# Reshaping a minibinder's interface with L-rhamnose mutarotase

The binder covers a largely helical surface of L-rhamnose mutarotase from Chloroflexota, running from an acidic patch, past small and nonpolar side chains, to a basic stretch where a helix gives way to a strand. A neighboring loop adds a glycine and a tryptophan.

Target sequence: MKMVTQMKTFAMALDLVDEPGSIEEYKEHHKNVWPEVKEGLLEIGIEGMEIYLLGDRLFMVVETKDDFDITTDFQKYTDSSDRAAQWDTLMRKYQKMTPFTEDGDWWAPMQRVFDLNPK

The starting design is a 66-residue minibinder that meets this surface with its first two helices and the loop between them.

Starting sequence: SEVDRLVAKEVRALFAVDPDANERDVENMVGKVISQAKGKGIDLRDRPDQLRAQIWALLDELRRQQ

Modelled complex:
Amino acid sequence: MKMVTQMKTFAMALDLVDEPGSIEEYKEHHKNVWPEVKEGLLEIGIEGMEIYLLGDRLFMVVETKDDFDITTDFQKYTDSSDRAAQWDTLMRKYQKMTPFTEDGDWWAPMQRVFDLNPK
Amino acid sequence: SEVDRLVAKEVRALFAVDPDANERDVENMVGKVISQAKGKGIDLRDRPDQLRAQIWALLDELRRQQ
Repeated sequence: MKMVTQMKTFAMALDLVDEPGSIEEYKEHHKNVWPEVKEGLLEIGIEGMEIYLLGDRLFMVVETKDDFDITTDFQKYTDSSDRAAQWDTLMRKYQKMTPFTEDGDWWAPMQRVFDLNPK
Repeated sequence: SEVDRLVAKEVRALFAVDPDANERDVENMVGKVISQAKGKGIDLRDRPDQLRAQIWALLDELRRQQ
């Protein structure tokens, strides 16, 4: 029997407002994400995060500690500091819900439909 | 109340990044408050009109204090 350190991986979707210059401003903000945001994300148990863009759609891959619930815990990073709360609000000026996003969500969780190497 | 404190915190964050927040910003804030409350075990999905009114009132108050 092997000891397995469990980590969770989540895939999330969100759209960008497709207005002149808006997508470029969004990308520019992410060249130097505020330190307080990164600290807050680590504090709540996020261990990795990559965000990808295709057209006006974002895809985010998040790696977390094993007791993490993306639907309830992700927004907790905004409680870590005033700057984290401000960052989240600023980002929402560029972002919009996908057509499939449920009320109460912003980043929409995606269903994993295949895993080559299931844990 | 805990909801009142959450709304006040988030409205201050919005005001700090854009004192001239518009209708879309307020709608995004309604969703943000609902999401934050959900993480605290509080379901606010049936109160969007009340949250919207509260957010506008706080924004107006903050603008008057400047």

All structures and effects on binding described here are computed, not measured, with each verdict reflecting how a structure prediction model rates the interface. Each candidate is made from, and compared with, the best design so far, called the parent. Substitutions are always in the binder.

## 1. Ser35→Val

Ser35→Val, in helix 2, is computed to be favorable. Serine hydrogen-bonds to the backbone of target Gly104, whereas valine rests against that residue. Glycine leaves its backbone exposed, which may suit a compact nonpolar neighbor. Elsewhere, binder Val17 gains contact with target Leu90, and binder Glu10 no longer sits near the like-charged target Asp79, although binder Leu14 and Lys32 lose some contact. This candidate becomes the parent.

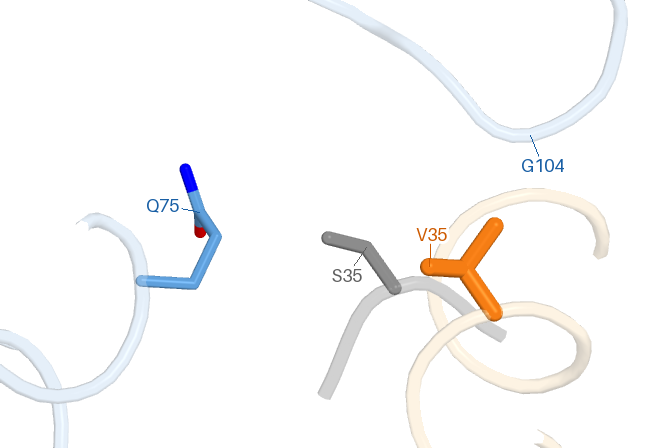
Ser35→Val beside target Gln75 and Gly104, with the old side chain gray, the new one orange and target residues blue. In every panel, a dashed line is a polar contact in that particular model; the discussion ignores those that don't recur across predictions.

## 2. Lys9→Arg + Glu10→Asn

The helix 1 pair Lys9→Arg + Glu10→Asn gives a better predicted binder. Lysine forms a salt bridge with target Asp79. Arginine keeps it, adds one to Asp82 and hydrogen-bonds to the target backbone at Thr78 and Ser81. Neither residue at position 10 makes a lasting contact. Arginine's broad, donor-rich tip plausibly suits this acidic patch, but the two substitutions are not tested separately. Both join Val35 in the parent.

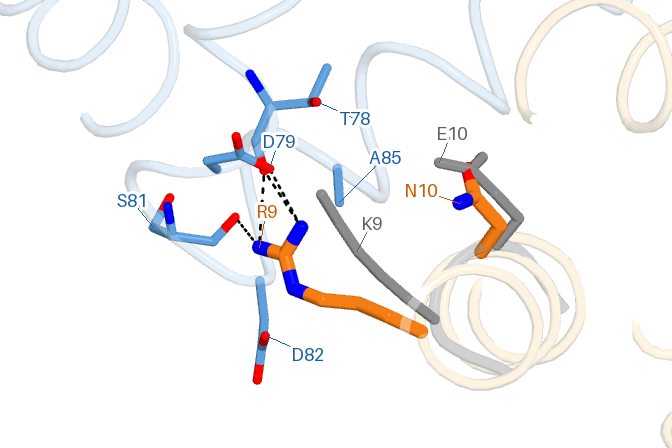
Lys9→Arg + Glu10→Asn with target Thr78, Asp79, Ser81, Asp82 and Ala85.

## 3. Ala13→Ser

Ala13→Ser, in helix 1, is computed to be about neutral. Both small side chains lie against target Ala85 and Gln86, and the added hydroxyl finds no hydrogen-bond partner on the target. The parent keeps alanine.

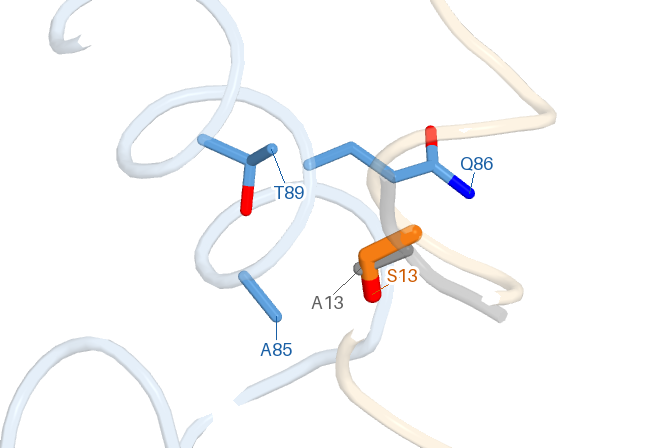
Ala13→Ser beside target Ala85, Gln86 and Thr89.

## 4. Lys32→Arg

Lys32→Arg, in helix 2, yields a far poorer predicted binder. Lysine pairs with target Asp88 while lying against the positively charged target Arg92. Arginine does the same and also presses on Asp88, so the contacts do not explain the drop. Its bulkier tip may fit badly beside another arginine. Lysine stays.

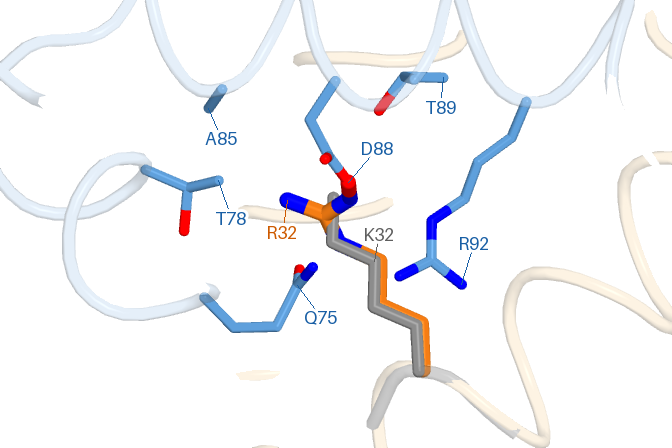
Lys32→Arg among target residues including Asp88, Thr89 and Arg92.

## 5. Gln36→Met

Gln36→Met, in helix 2, is computed to be strongly unfavorable. The parent's glutamine only grazes target Thr78, while methionine settles against target Gln75. Removing an amide from polar surroundings may be costly, though so light a contact hardly accounts for the effect. The parent is unchanged.

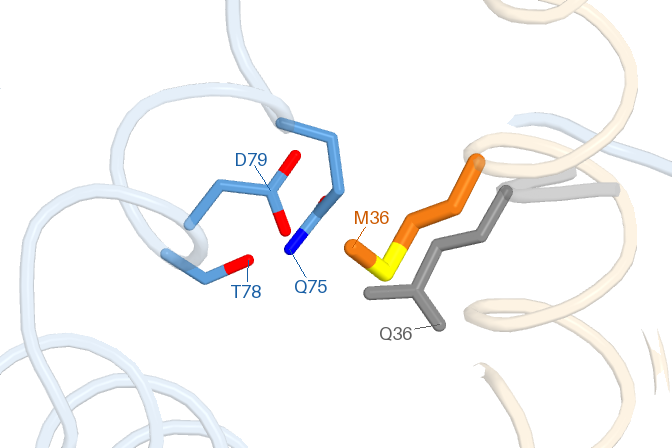
Gln36→Met near target Gln75, Thr78 and Asp79.

## 6. Asp25→His + Lys32→Arg

With Asp25→His + Lys32→Arg, both in helix 2, the candidate is a much poorer predicted binder and is dropped. In the parent, these positions form salt bridges with target Lys93 and Asp88, respectively. The candidate cannot be placed reliably, so its contacts are unknown. Because Arg32 is already damaging alone, histidine's share is unclear.

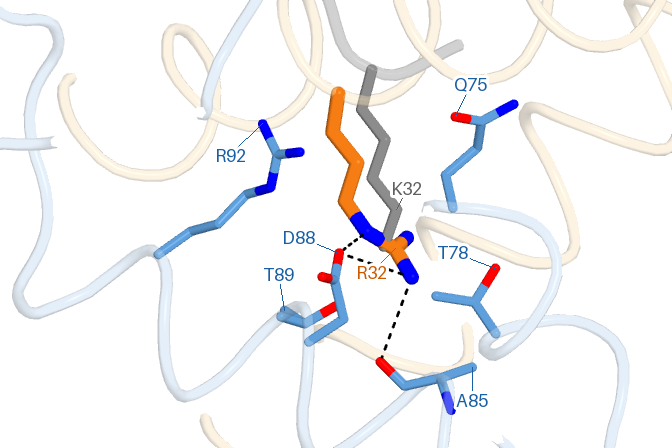
The Lys32→Arg substitution of this pair, with target residues including Asp88 and Arg92.

## 7. Arg9→Met

Arg9→Met is computed to be highly unfavorable. Methionine still touches target Asp79, but it can reproduce neither arginine's salt bridges nor its hydrogen bonds to the backbone. Length without charge or donors appears insufficient at the acidic patch, and arginine stays.

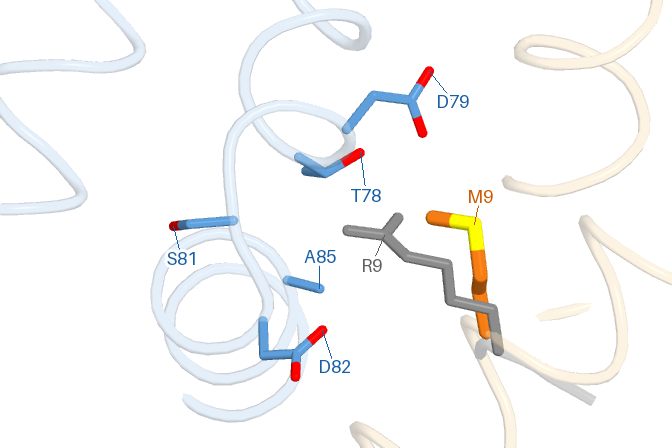
Arg9→Met with target Thr78, Asp79, Ser81, Asp82 and Ala85.

## 8. Lys32→Leu

Lys32→Leu makes a far poorer predicted binder. No reliable bound arrangement emerges, so any explanation is tentative, but a shorter, uncharged side chain cannot keep lysine's salt bridge with target Asp88. The substitution is discarded.

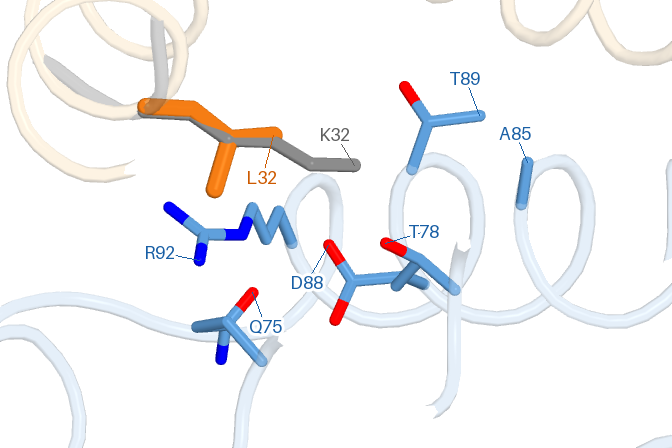
Lys32→Leu, with the candidate laid onto the parent's pose near target Asp88 and Arg92.

## 9. Asp25→Trp

The computed effect of Asp25→Trp is strongly unfavorable. Aspartate offers a small, negatively charged partner to target Lys93, whereas tryptophan is large and neutral. Either lost charge or added bulk could matter, but the modelled complex is too uncertain to say which. Aspartate is retained.

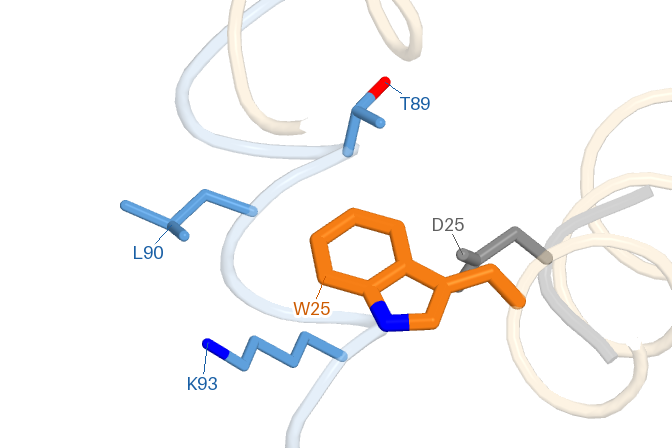
Asp25→Trp with target Thr89, Leu90 and Lys93.

## 10. Leu14→Thr

Leu14→Thr, in helix 1, produces a much poorer predicted binder. Leucine only brushes target Thr89, while threonine hydrogen-bonds to it. Meanwhile, binder Asn28 loses contact with target Trp106. Threonine's branching near the backbone suits helices less well, which might unsettle the binder despite the new bond. Leucine stays.

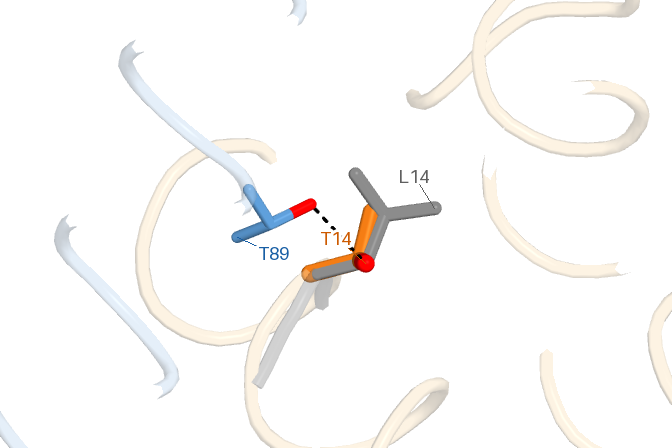
Leu14→Thr beside target Thr89.

## 11. Arg9→Pro + Leu14→Ile

Together, Arg9→Pro + Leu14→Ile are computed to be unfavorable. Isoleucine makes fuller contact than leucine, lying against target Thr89 and Lys93. Proline gives up arginine's whole network at the acidic patch and may distort helix 1. That loss plausibly outweighs the added packing, although neither substitution is tested alone. Neither is kept.

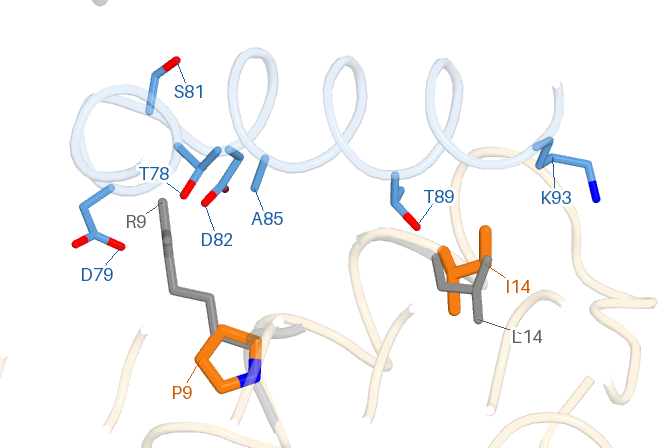
Arg9→Pro + Leu14→Ile with target residues including Asp79, Asp82, Thr89 and Lys93.

## 12. Ala16→Gln + Asn28→Trp

A far poorer predicted binder results from Ala16→Gln + Asn28→Trp. In the parent, Ala16 in helix 1 sits against target Gln86, and Asn28 in helix 2 against target Trp106. Larger side chains may crowd these spots, but without a trustworthy model of the complex, neither can be singled out. The parent stands.

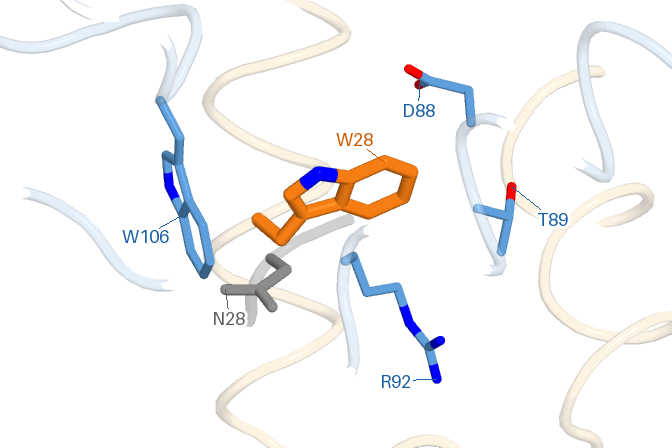
The Asn28→Trp substitution with target Asp88, Thr89, Arg92 and Trp106.

## 13. Gln36→Asn

Gln36→Asn is computed to be very unfavorable and is not kept. The shorter amide only skims target Gln75 and Thr78. Binder Val35 gains contact with target Gln75 and Asp105, and binder Lys38 pairs with that aspartate, but binder Arg24 loses its hydrogen bonds to the target backbone. Helix 2 may be gaining at one end at the expense of the other.

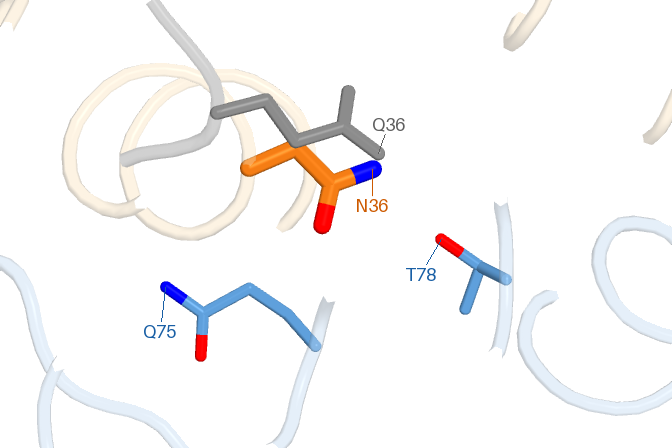
Gln36→Asn near target Gln75 and Thr78.

## 14. Arg9→Tyr + Arg24→Tyr

Arg9→Tyr + Arg24→Tyr gives a much poorer predicted binder. Tyr9 trades the acidic patch for contact with target Ala85. In helix 2, Arg24 hydrogen-bonds to the backbone of target Arg92, Lys93 and Gln95. Tyr24 keeps only the bond to Gln95, while leaning on the target's Val17 and Lys93. Aromatic packing seems a weak replacement for these polar networks, and the pair is dropped.

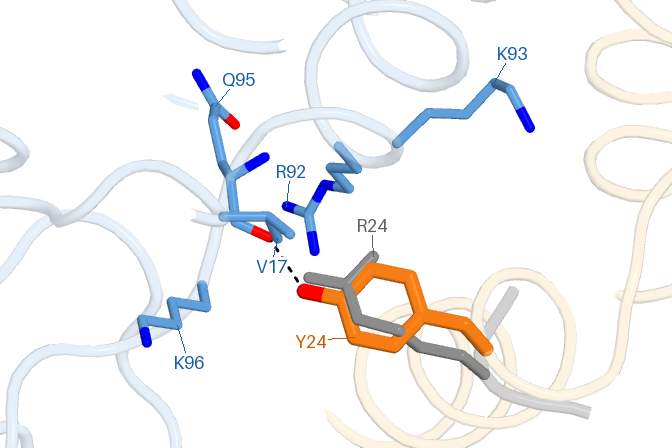
The Arg24→Tyr substitution with target Val17, Arg92, Lys93, Gln95 and Lys96.

## 15. Asp25→Gly

Asp25→Gly is computed to be sharply unfavorable. Glycine makes no stable contact, and target Lys93 loses its salt bridges with both this position and Asp18 in the binder's loop. New contacts, including one between binder Arg24 and target Glu19, do not compensate. Since tryptophan also fares badly, lost charge is a plausible common cause, though glycine may also loosen the helix. Aspartate stays.

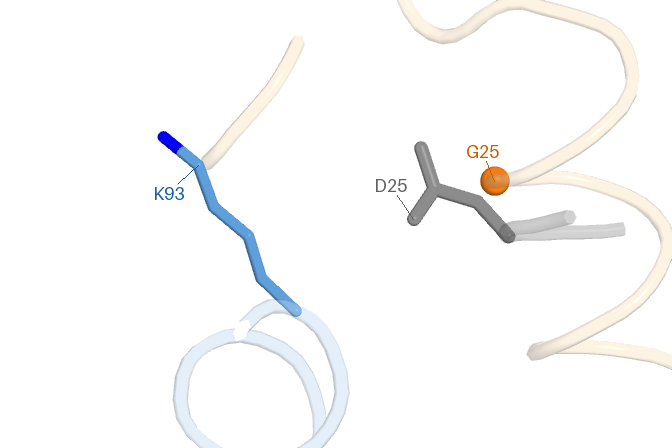
Asp25→Gly beside target Lys93.

## 16. Arg9→Ser + Arg24→Lys

The candidate carrying Arg9→Ser + Arg24→Lys is a far poorer predicted binder and is set aside. Serine has no lasting hold on the acidic patch. Lysine stays positive but pairs with target Glu19 instead of bonding to the backbone. Charge alone apparently does not reproduce Arg24's contacts, although the drop cannot be apportioned between the substitutions.

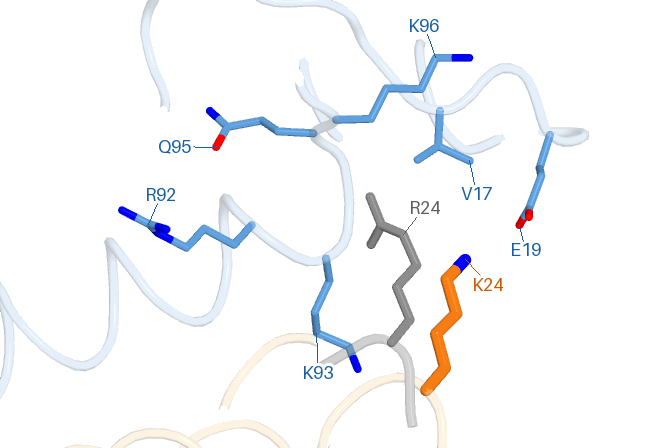
The Arg24→Lys substitution with target residues including Glu19, Arg92, Lys93 and Gln95.

## 17. Lys32→Tyr

Lys32→Tyr is computed to be strongly unfavorable. Tyrosine hydrogen-bonds to target Gln75 and Asp88 and lies against both and Arg92, while binder Val35 and Lys38 also gain contacts. However, the salt bridge to target Asp88 disappears, as does binder Arg24's bond to the backbone of target Arg92. Position 32 seems to need both a positive charge and a slender shape, and lysine remains.

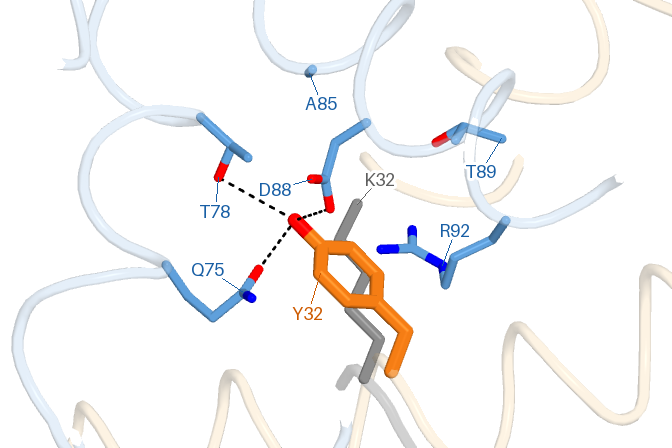
Lys32→Tyr among target residues including Gln75, Asp88 and Arg92.

## 18. Arg24→Glu + Asn28→Ala

Combining Arg24→Glu + Asn28→Ala leaves a much poorer predicted binder. Glutamate's side chain cannot donate arginine's hydrogen bonds to the target backbone, and alanine loses asparagine's contact with target Trp106. Binder Arg9 also shifts its backbone bonding from target Thr78 and Ser81 to Asp79, suggesting a wider rearrangement. Either substitution could be responsible, and neither is carried forward.

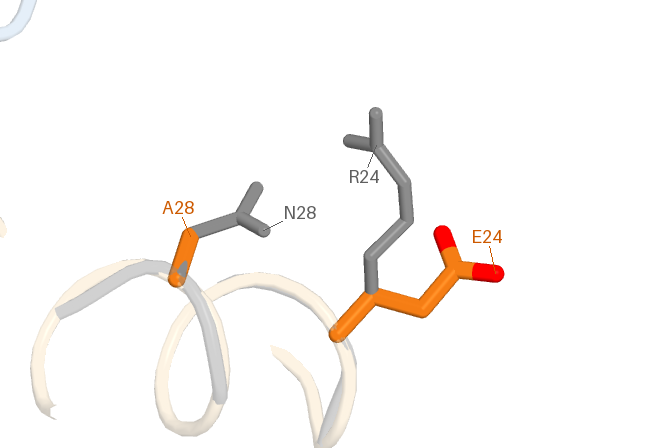
Arg24→Glu + Asn28→Ala, with the parent laid onto the new pose and no target residue near enough to draw.

## 19. Gln36→Ser

Gln36→Ser is computed to be highly unfavorable. A faint contact with target Thr78 gives way to one with Gln75. Binder Val35 moves from target Gly104 to Gln75 and Asp105, binder Asn28 leaves target Trp106, and binder Arg24 loses its bond to target Arg92. Glutamine may help seat helix 2 in a way its direct contact does not reveal, and it is retained.

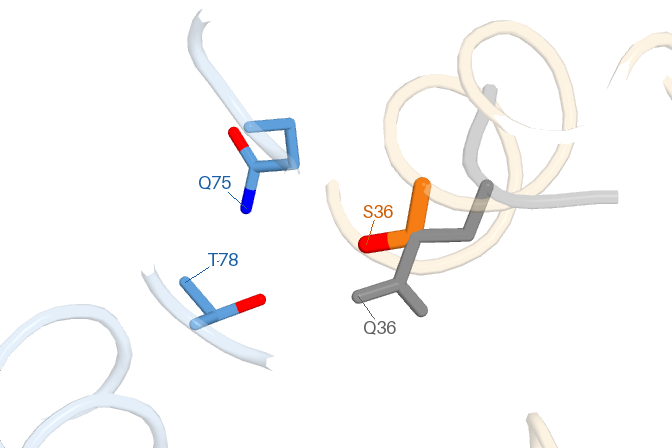
Gln36→Ser near target Gln75 and Thr78.

## The final design and what the target wants

The best design is candidate 2, carrying Lys9→Arg + Glu10→Asn + Ser35→Val. It is a far better predicted binder than the starting design, and its interface is modelled with confidence.

Final sequence: SEVDRLVARNVRALFAVDPDANERDVENMVGKVIVQAKGKGIDLRDRPDQLRAQIWALLDELRRQQ

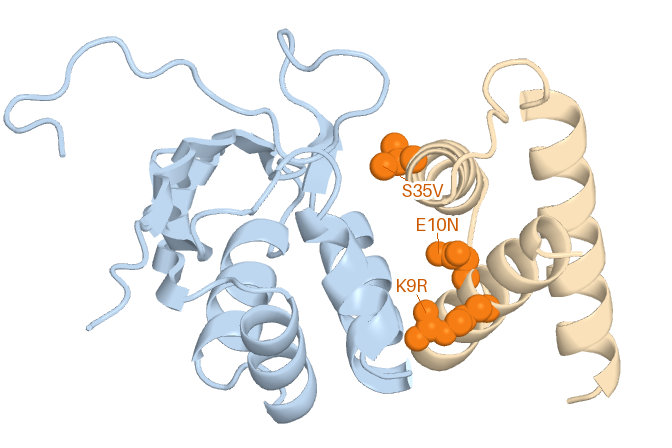
The final complex, with the target pale blue, the binder pale orange and side chains that differ from the start as orange spheres.

The predictions favor charged side chains matched to the target in shape as well as sign. Binder Arg9 engages target Asp79, Asp82 and the nearby backbone, binder Asp18 and Asp25 pair with target Lys93, and binder Lys32 reaches target Asp88 alongside Arg92. Binder Arg24 bonds to the target backbone around Lys93, though it is only ever changed together with another position.

Around these, the favored design uses compact side chains: Val35 on target Gly104, Asn28 on target Trp106, and Ala13, Ala16 and Val17 around target Gln86, with serine tolerated at position 13. The predictions also favor keeping binder Leu14 and Gln36 despite their light contacts.

They disfavor removing the charge at binder positions 9, 25 or 32, and even seemingly conservative changes such as Lys32→Arg and Gln36→Asn. On this surface, a new local contact is not expected to help when it comes at the cost of the salt bridges and backbone hydrogen bonds made by these charged residues.